The target was a SecC motif-containing protein from Aeromonadaceae, possibly a single domain of it: MQCHCDSKQPFPDCCQPFLEGRLEAPDPLTLMRSRYSAYCTGAGEYLVHTWHPDTLEKLDAATLRESGLSTEWLGLNIVFSRGTPADTEGEVEFKVRYREHDRVVLLHERSRFVRFEGRWVYHSGLHNPPKTGPNQPCPCHSGKKYKHCCNRR

The starting binder was a nanobody: QVKLQQSGGGLVQPGGSLRLSCAASESLFSDNRMGWYRQAPGNQRELVATIYTEDDTNYADSVKGRFTISRDNAKNTVYLQMNNLEPGDTAVYYCNLRRPEFGLVISRYWGQGTQVTVSS

Here is the predicted structure of the unmutated complex.
Amino acid sequence: MQCHCDSKQPFPDCCQPFLEGRLEAPDPLTLMRSRYSAYCTGAGEYLVHTWHPDTLEKLDAATLRESGLSTEWLGLNIVFSRGTPADTEGEVEFKVRYREHDRVVLLHERSRFVRFEGRWVYHSGLHNPPKTGPNQPCPCHSGKKYKHCCNRR
Amino acid sequence: QVKLQQSGGGLVQPGGSLRLSCAASESLFSDNRMGWYRQAPGNQRELVATIYTEDDTNYADSVKGRFTISRDNAKNTVYLQMNNLEPGDTAVYYCNLRRPEFGLVISRYWGQGTQVTVSS
């Protein structure tokens, strides 16, 4: 089965080890892909484990499972990411599509990720972030123009 | 948690009109889906109308031309104007909100229900 996260790899070789607790995500990009797959498969405990407690609020594993399984997810597209295994903060900007009846809804979020007790966790997000122009510096902080880095085909 | 408070409804004669309102306890955004569903006794809850923006609405075939959904984001309220009511429109009407939250949570909220009865 191909992984939900659009890596084009089999699920057992991509997100499944993270969802099963056999591996920890080494960076925000990997964490974001695994969390998307967790929503697709109803892995609510994984979502709680990878959520910063200060922003989790009243959400619990059962609620996250139901939210994920009741949604028809159509795909994940990573716009950019930043954060290496050596960093303590990072970002992932992504677009997710899901179906509501006959309409495809586009969810666009720039998410903040941080280290918490040695592991990467989701902290908070911003919906509909400002668009990065193709000639502007890439928000991943590579030093390249966006069109030559994260916006490259 | 968003609470949806419904108002309006009641008893009307065939051909009459009613306006249903549903006020949300939080701000509503253009990617939030508001809608009206209805449920008659012994039937499943069915979609009546949905709205994202005033230019992005959808209606069940049975109510097209008679019902109009609208929203006022300044008041966090969605409306259903129901004209030329028929006995077949008799049901409990439910307001619904479905919206994306941060972290990919997709929330769904229901109003308490409002009885609409059309009888001569």

The site spanned helices bearing target Y36, Y39 and S67, strands bearing target F94, V96 and Y98, and a polar stretch from target E100 to R103. The binder's CDR3 reached across the helices and strands, while CDR1 and CDR2 met the polar stretch. All structures and binding effects described here came from computation, not experiment. Numbering runs sequentially along each chain rather than by an antibody scheme. Substitutions were always in the binder, each mutant being built on the current lead, initially the starting nanobody.

The first mutant combined D to Y at position 56 in CDR2 with F to I at 102, G to S at 103 and L to F at 104 in CDR3. D56 had formed a salt bridge with target R103, F102 had rested on target G125 to H127, and the G103 backbone had hydrogen-bonded to target Y39, E109 and Y122. L104 had occupied a hydrophobic pocket that included target M32, Y39, F94 and V96. Predicted affinity fell sharply. The new residues all made contacts, with F104 still in the pocket, but the salt bridge and the backbone bond to target Y122 were gone, which may have contributed.

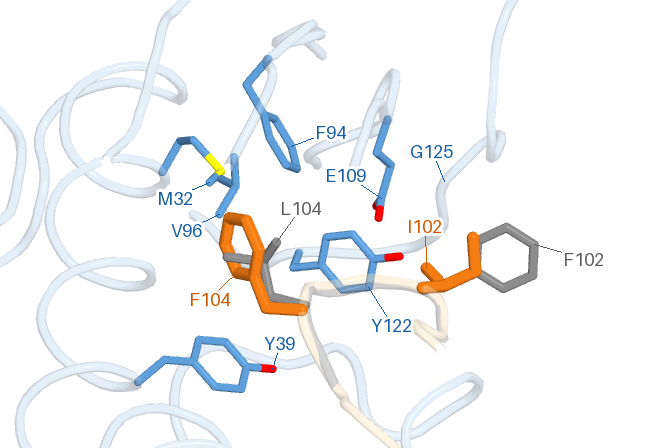
L to F at 104 and F to I at 102 near target Y39, F94, V96 and Y122, with old side chains gray, new ones orange and target residues blue. Each close-up shows one of several predicted models, with close polar atoms joined by dashes; some don't hold up in repeat predictions, and the text doesn't count them.

The next mutant carried Y to W at position 52, R to N at 98 and F to P at 102. Y52 had lain against target R103 and V105, R98 had paired with target E100, and F102 had covered target G125 to H127. Against the current lead, it won on predicted binding, and all three substitutions were carried forward. The larger W52 also reached target E100, N98 hydrogen-bonded to that glutamate, and P102 still touched target G125 and H127. A broader ring and a stiffer CDR3 may both have helped.

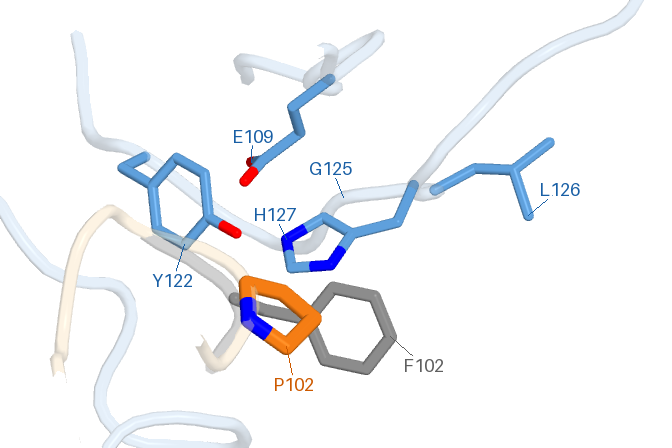
F to P at 102 beside target G125, L126 and H127.

L to V at position 104 was then paired with I to Y at 106. L104 had filled the pocket, while I106 had leaned on target W73 and Y98, its backbone bonded to target S67. This mutant was expected to bind far less avidly than the current lead. No reliable complex emerged; valine may have been too short and tyrosine too bulky.

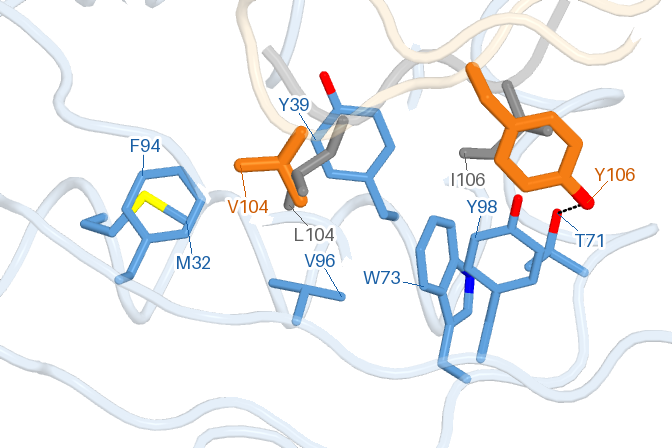
L to V at 104 and I to Y at 106 among target W73, F94, V96 and Y98.

Another mutant joined D to L at position 56, P to V at 100 and L to S at 104. The original residues had engaged target R103, target L107 and the pocket, respectively. The computed outcome was a loss. L56 touched target R103 without pairing with its charge, and V100 added target H127. S104 hydrogen-bonded to target E109 but left most of the pocket empty, probably a poor exchange for buried hydrophobic surface.

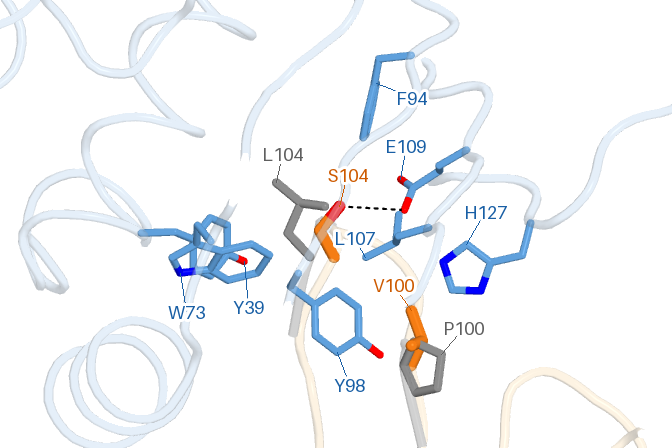
L to S at 104 and P to V at 100 near target F94, L107, E109 and H127.

P to R at position 102 came with I to V at 106. P102 had contacted target G125 and H127, and I106 target W73 and Y98. In the model, the pair seemed to hurt binding. R102 reached a different patch and formed a salt bridge with target E57, but binder G103 lost its bond to target E109, and the shorter V106 missed target W73. The new charge pair apparently did not repay those losses.

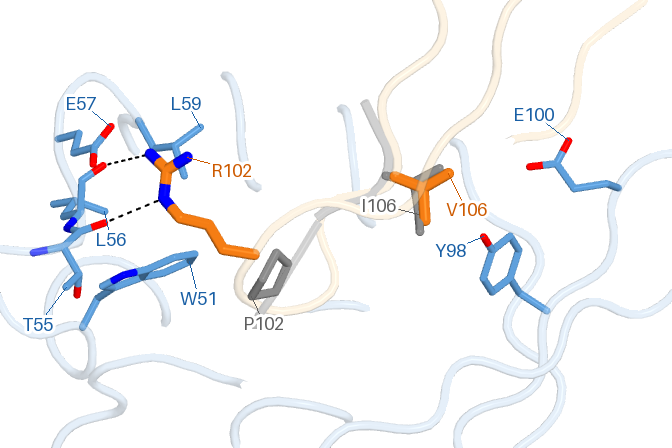
P to R at 102 and I to V at 106 with target W51, E57 and Y98.

Four CDR3 substitutions followed: N to D at position 98, L to E at 104, I to Y at 106 and R to K at 108. N98 and R108 had both engaged target E100, while L104 and I106 had supplied hydrophobic packing. Predicted affinity was greatly diminished, and the binder could not be placed with confidence. An acid beside target E100 and another in a nonpolar pocket were plausible liabilities.

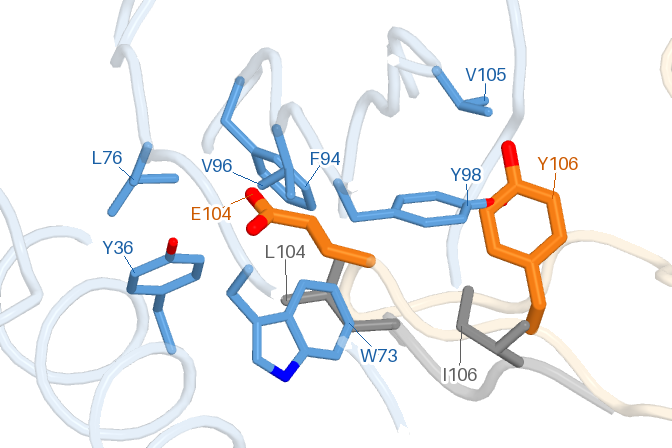
L to E at 104 and I to Y at 106, laid onto the current lead's pose, near target Y36, W73, F94 and Y98.

The next mutant had D to Q at position 56, G to F at 103 and L to V at 104. These positions had provided a salt bridge to target R103, three backbone hydrogen bonds and the pocket packing, respectively. It lost heavily to the current lead in the prediction and had no dependable binding mode. Glycine lets a backbone approach closely, so a ring at 103 may have held the loop away.

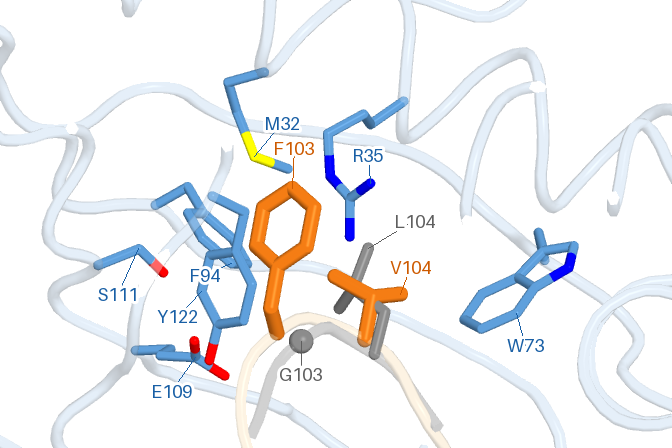
L to V at 104 and G to F at 103 near target M32, R35, F94, E109 and Y122.

E to D at position 54 was combined with V to Y at 105. E54 had made no lasting contact, and V105 had touched only target W51. The mutant was predicted to bind more avidly and became the current lead. D54 formed a salt bridge with target R103, while Y105 spread over target L59, T63, L64 and S67 and bonded through its backbone to target Y39. Either the added charge pair or the wider packing could have explained the gain.

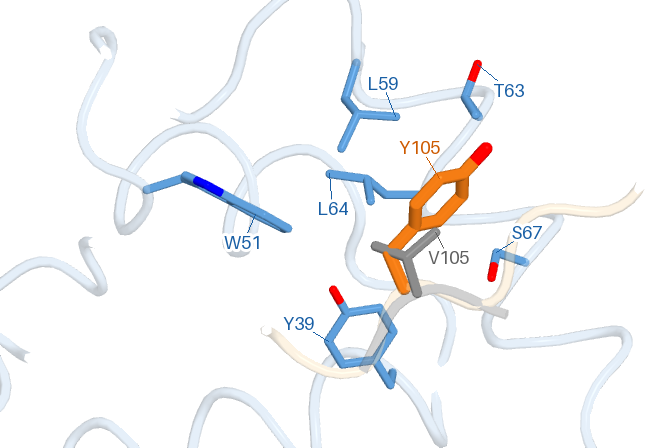
V to Y at 105 among target Y39, W51, L59, T63, L64 and S67.

Then came G to R at position 103, L to A at 104, Y to F at 105 and R to T at 108. The first three had held target Y39 and the surrounding surfaces, and R108 had hydrogen-bonded to target S70 and T71. The computed result was a large loss, without a trustworthy complex. Crowding at 103 and a cavity at 104 were likely causes, so little could be learned about the milder change at 105.

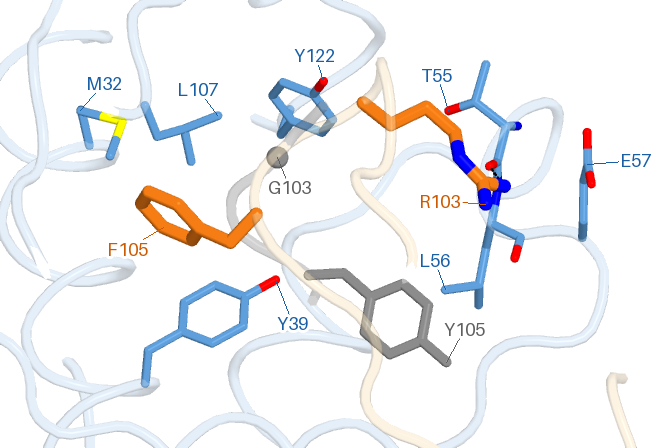
Y to F at 105 and G to R at 103 near target M32, Y39, E57 and Y122.

R to Y at position 33 in CDR1 accompanied P to D at both 100 and 102. R33 had paired with target E100, and the prolines had rested on target L107, G125 and H127. The combination appeared to hurt modelled binding badly, leaving the binder's placement uncertain. Removing both prolines may have loosened CDR3 while adding negative charge near target E109.

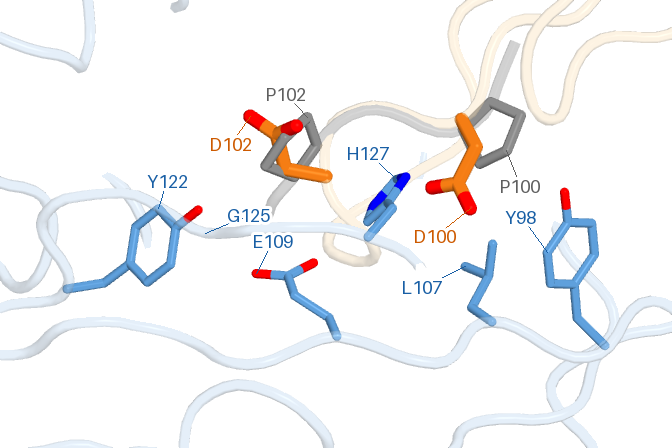
P to D at 100 and 102, laid onto the current lead's pose, near target L107, E109, G125 and H127.

The following mutant carried F to N at position 29, D to N at 31, R to V at 33 and N to R at 98. F29 had lacked a stable contact, D31 had hydrogen-bonded to target N128, and R33 and N98 had shared target E100. Predicted affinity improved, and this mutant became the current lead. The restored R98 took over the salt bridge, V33 packed against target E100 and H101, and N31 met target V105; N29 made no lasting contact. Since an earlier gain had included removing R98, its value probably depended on its neighbors, with one arginine sufficing near the glutamate.

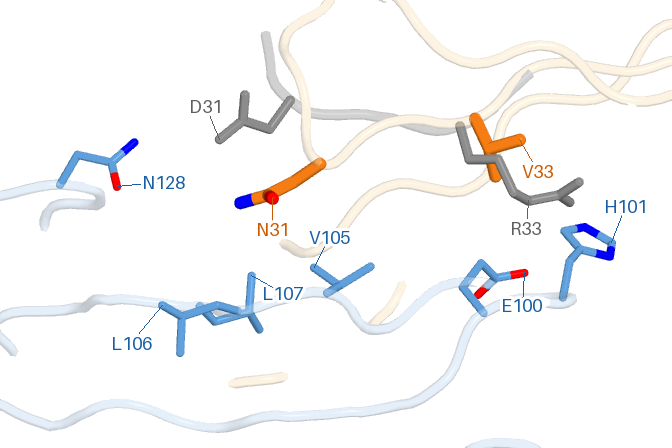
R to V at 33 and D to N at 31 beside target E100, H101, V105 and N128.

N to R at position 31, D to G at 54 and R to N at 108 were tested together. N31 had touched target V105 and D54 had paired with target R103, whereas R108 no longer had a regular partner. This mutant lost to the current lead on predicted binding. R31 only grazed target L107, H127 and N128, and neither G54 nor N108 engaged the target steadily. The missing salt bridge and packing were the likely costs.

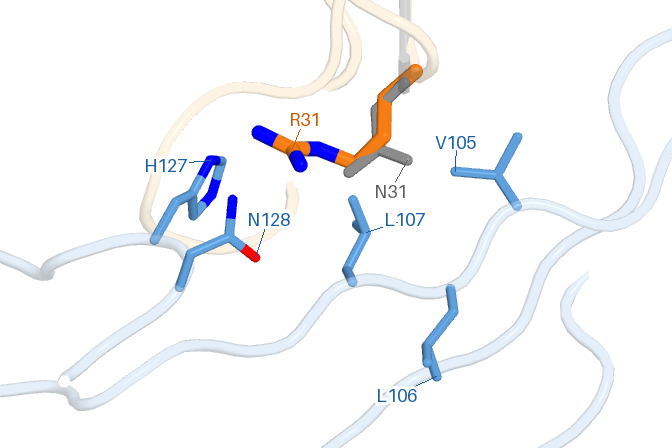
N to R at 31 near target V105, L107, H127 and N128.

P to V at position 100 was next paired with I to E at 106. P100 had contacted target Y98 and L107, and I106 target W73 and Y98. The mutant was expected to bind much less avidly. V100 kept the proline's contacts, but E106 gave up the aromatic packing and lay close to target E100, suggesting charge repulsion.

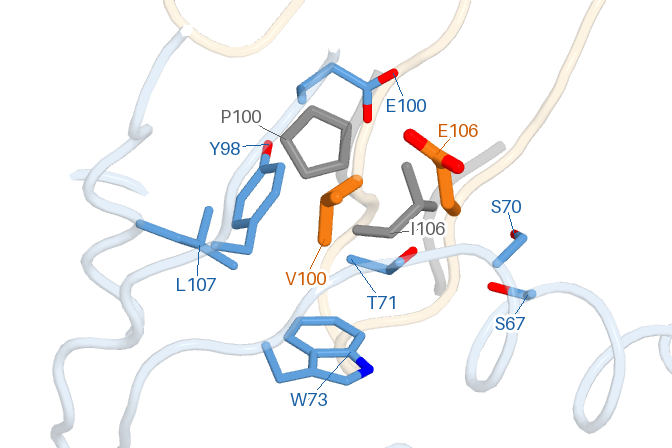
I to E at 106 and P to V at 100 near target W73, Y98, E100 and L107.

Y to L at position 105 came with I to P at 106. Y105 had covered target L59, T63, L64 and S67, and the I106 backbone had bonded to target S67. The predicted outcome was a loss. L105 retained only target L59. P106 still packed against target W73 and Y98 but lost the backbone bond, probably because proline has no amide hydrogen to donate.

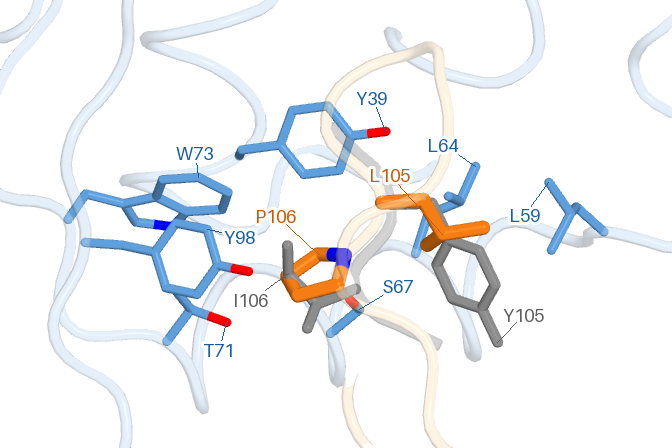
I to P at 106 and Y to L at 105 among target L59, S67, W73 and Y98.

A further mutant combined D to S at position 54, N to L at 58, R to A at 98 and Y to V at 105. D54 and R98 had formed salt bridges, N58 had hydrogen-bonded to target D102, and Y105 had covered the helix around target L64. The set seemed to weaken computed binding. Both salt bridges vanished, L58 merely touched target D102, and V105 returned to target W51, so the cost was probably shared.

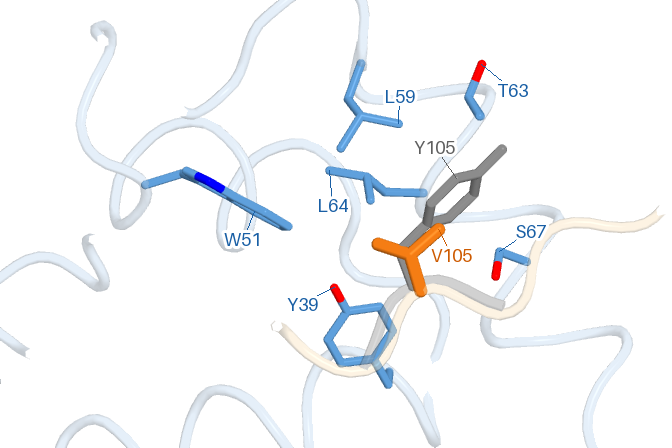
Y to V at 105 near target W51, L59, T63 and L64.

S to K at position 30 and N to Y at 31 were joined with I to S at 106 and R to Y at 108. S30 had brushed target R103, N31 had touched target V105, I106 had packed on target W73 and Y98, and R108 had been largely free. Predicted affinity dropped steeply. S106 only skimmed target S67, the other new residues found no steady partners, and binder V33 and T50 lost their contacts. Losing the hydrophobic support at 106 may have unsettled the wider interface.

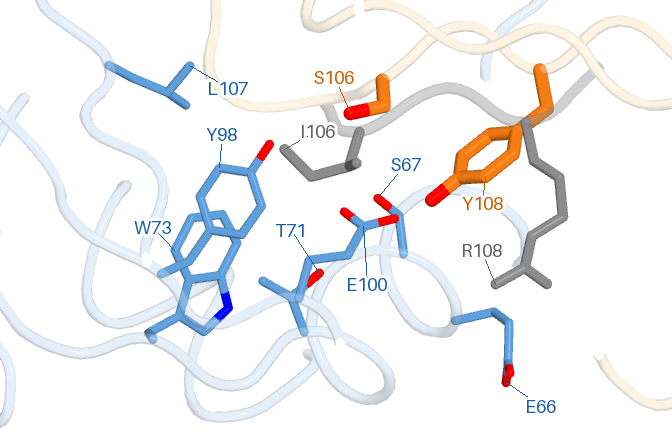
I to S at 106 and R to Y at 108 near target S67, W73, Y98 and E100.

The best design overall kept N29, N31, V33, W52, D54, P102 and Y105, with R98 restored. It had a confidently modelled interface and was predicted to bind far better than the starting nanobody: QVKLQQSGGGLVQPGGSLRLSCAASESLNSNNVMGWYRQAPGNQRELVATIWTDDDTNYADSVKGRFTISRDNAKNTVYLQMNNLEPGDTAVYYCNLRRPEPGLYISRYWGQGTQVTVSS

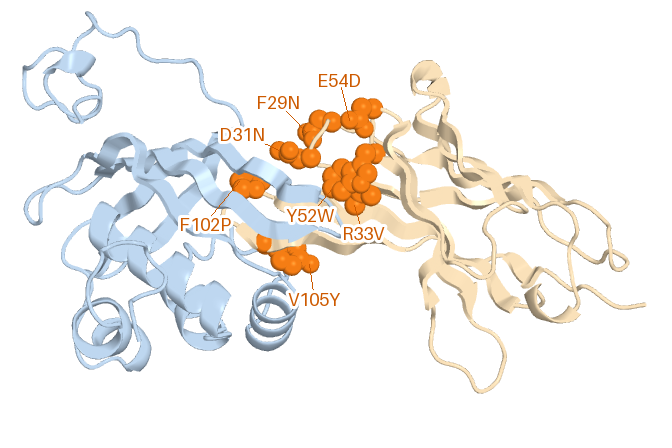
The final complex, with the target pale blue, the binder pale orange and side chains that differ from the start as orange spheres.

Substitutions always came in groups, so individual preferences remained inferences. The predictions favored a CDR3 with glycine at 103 for backbone bonds to target Y39, E109 and Y122, leucine at 104 in the pocket by target F94 and V96, and isoleucine at 106 against target W73 and Y98. Every mutant that altered one of these three fared worse. Prolines at 100 and 102 and a broad tyrosine at 105, facing target L59 to S67, completed the preferred loop.

Along the polar stretch, the predictions favored aspartates at binder positions 54 and 56 for target R103, tryptophan at 52 for packing, and arginine at 98 for target E100 with a compact valine at 33. They argued against bulk at binder position 103, shorter or polar side chains at 104 and 106, acids near target E100, and trading hydrophobic packing for an isolated hydrogen bond or salt bridge.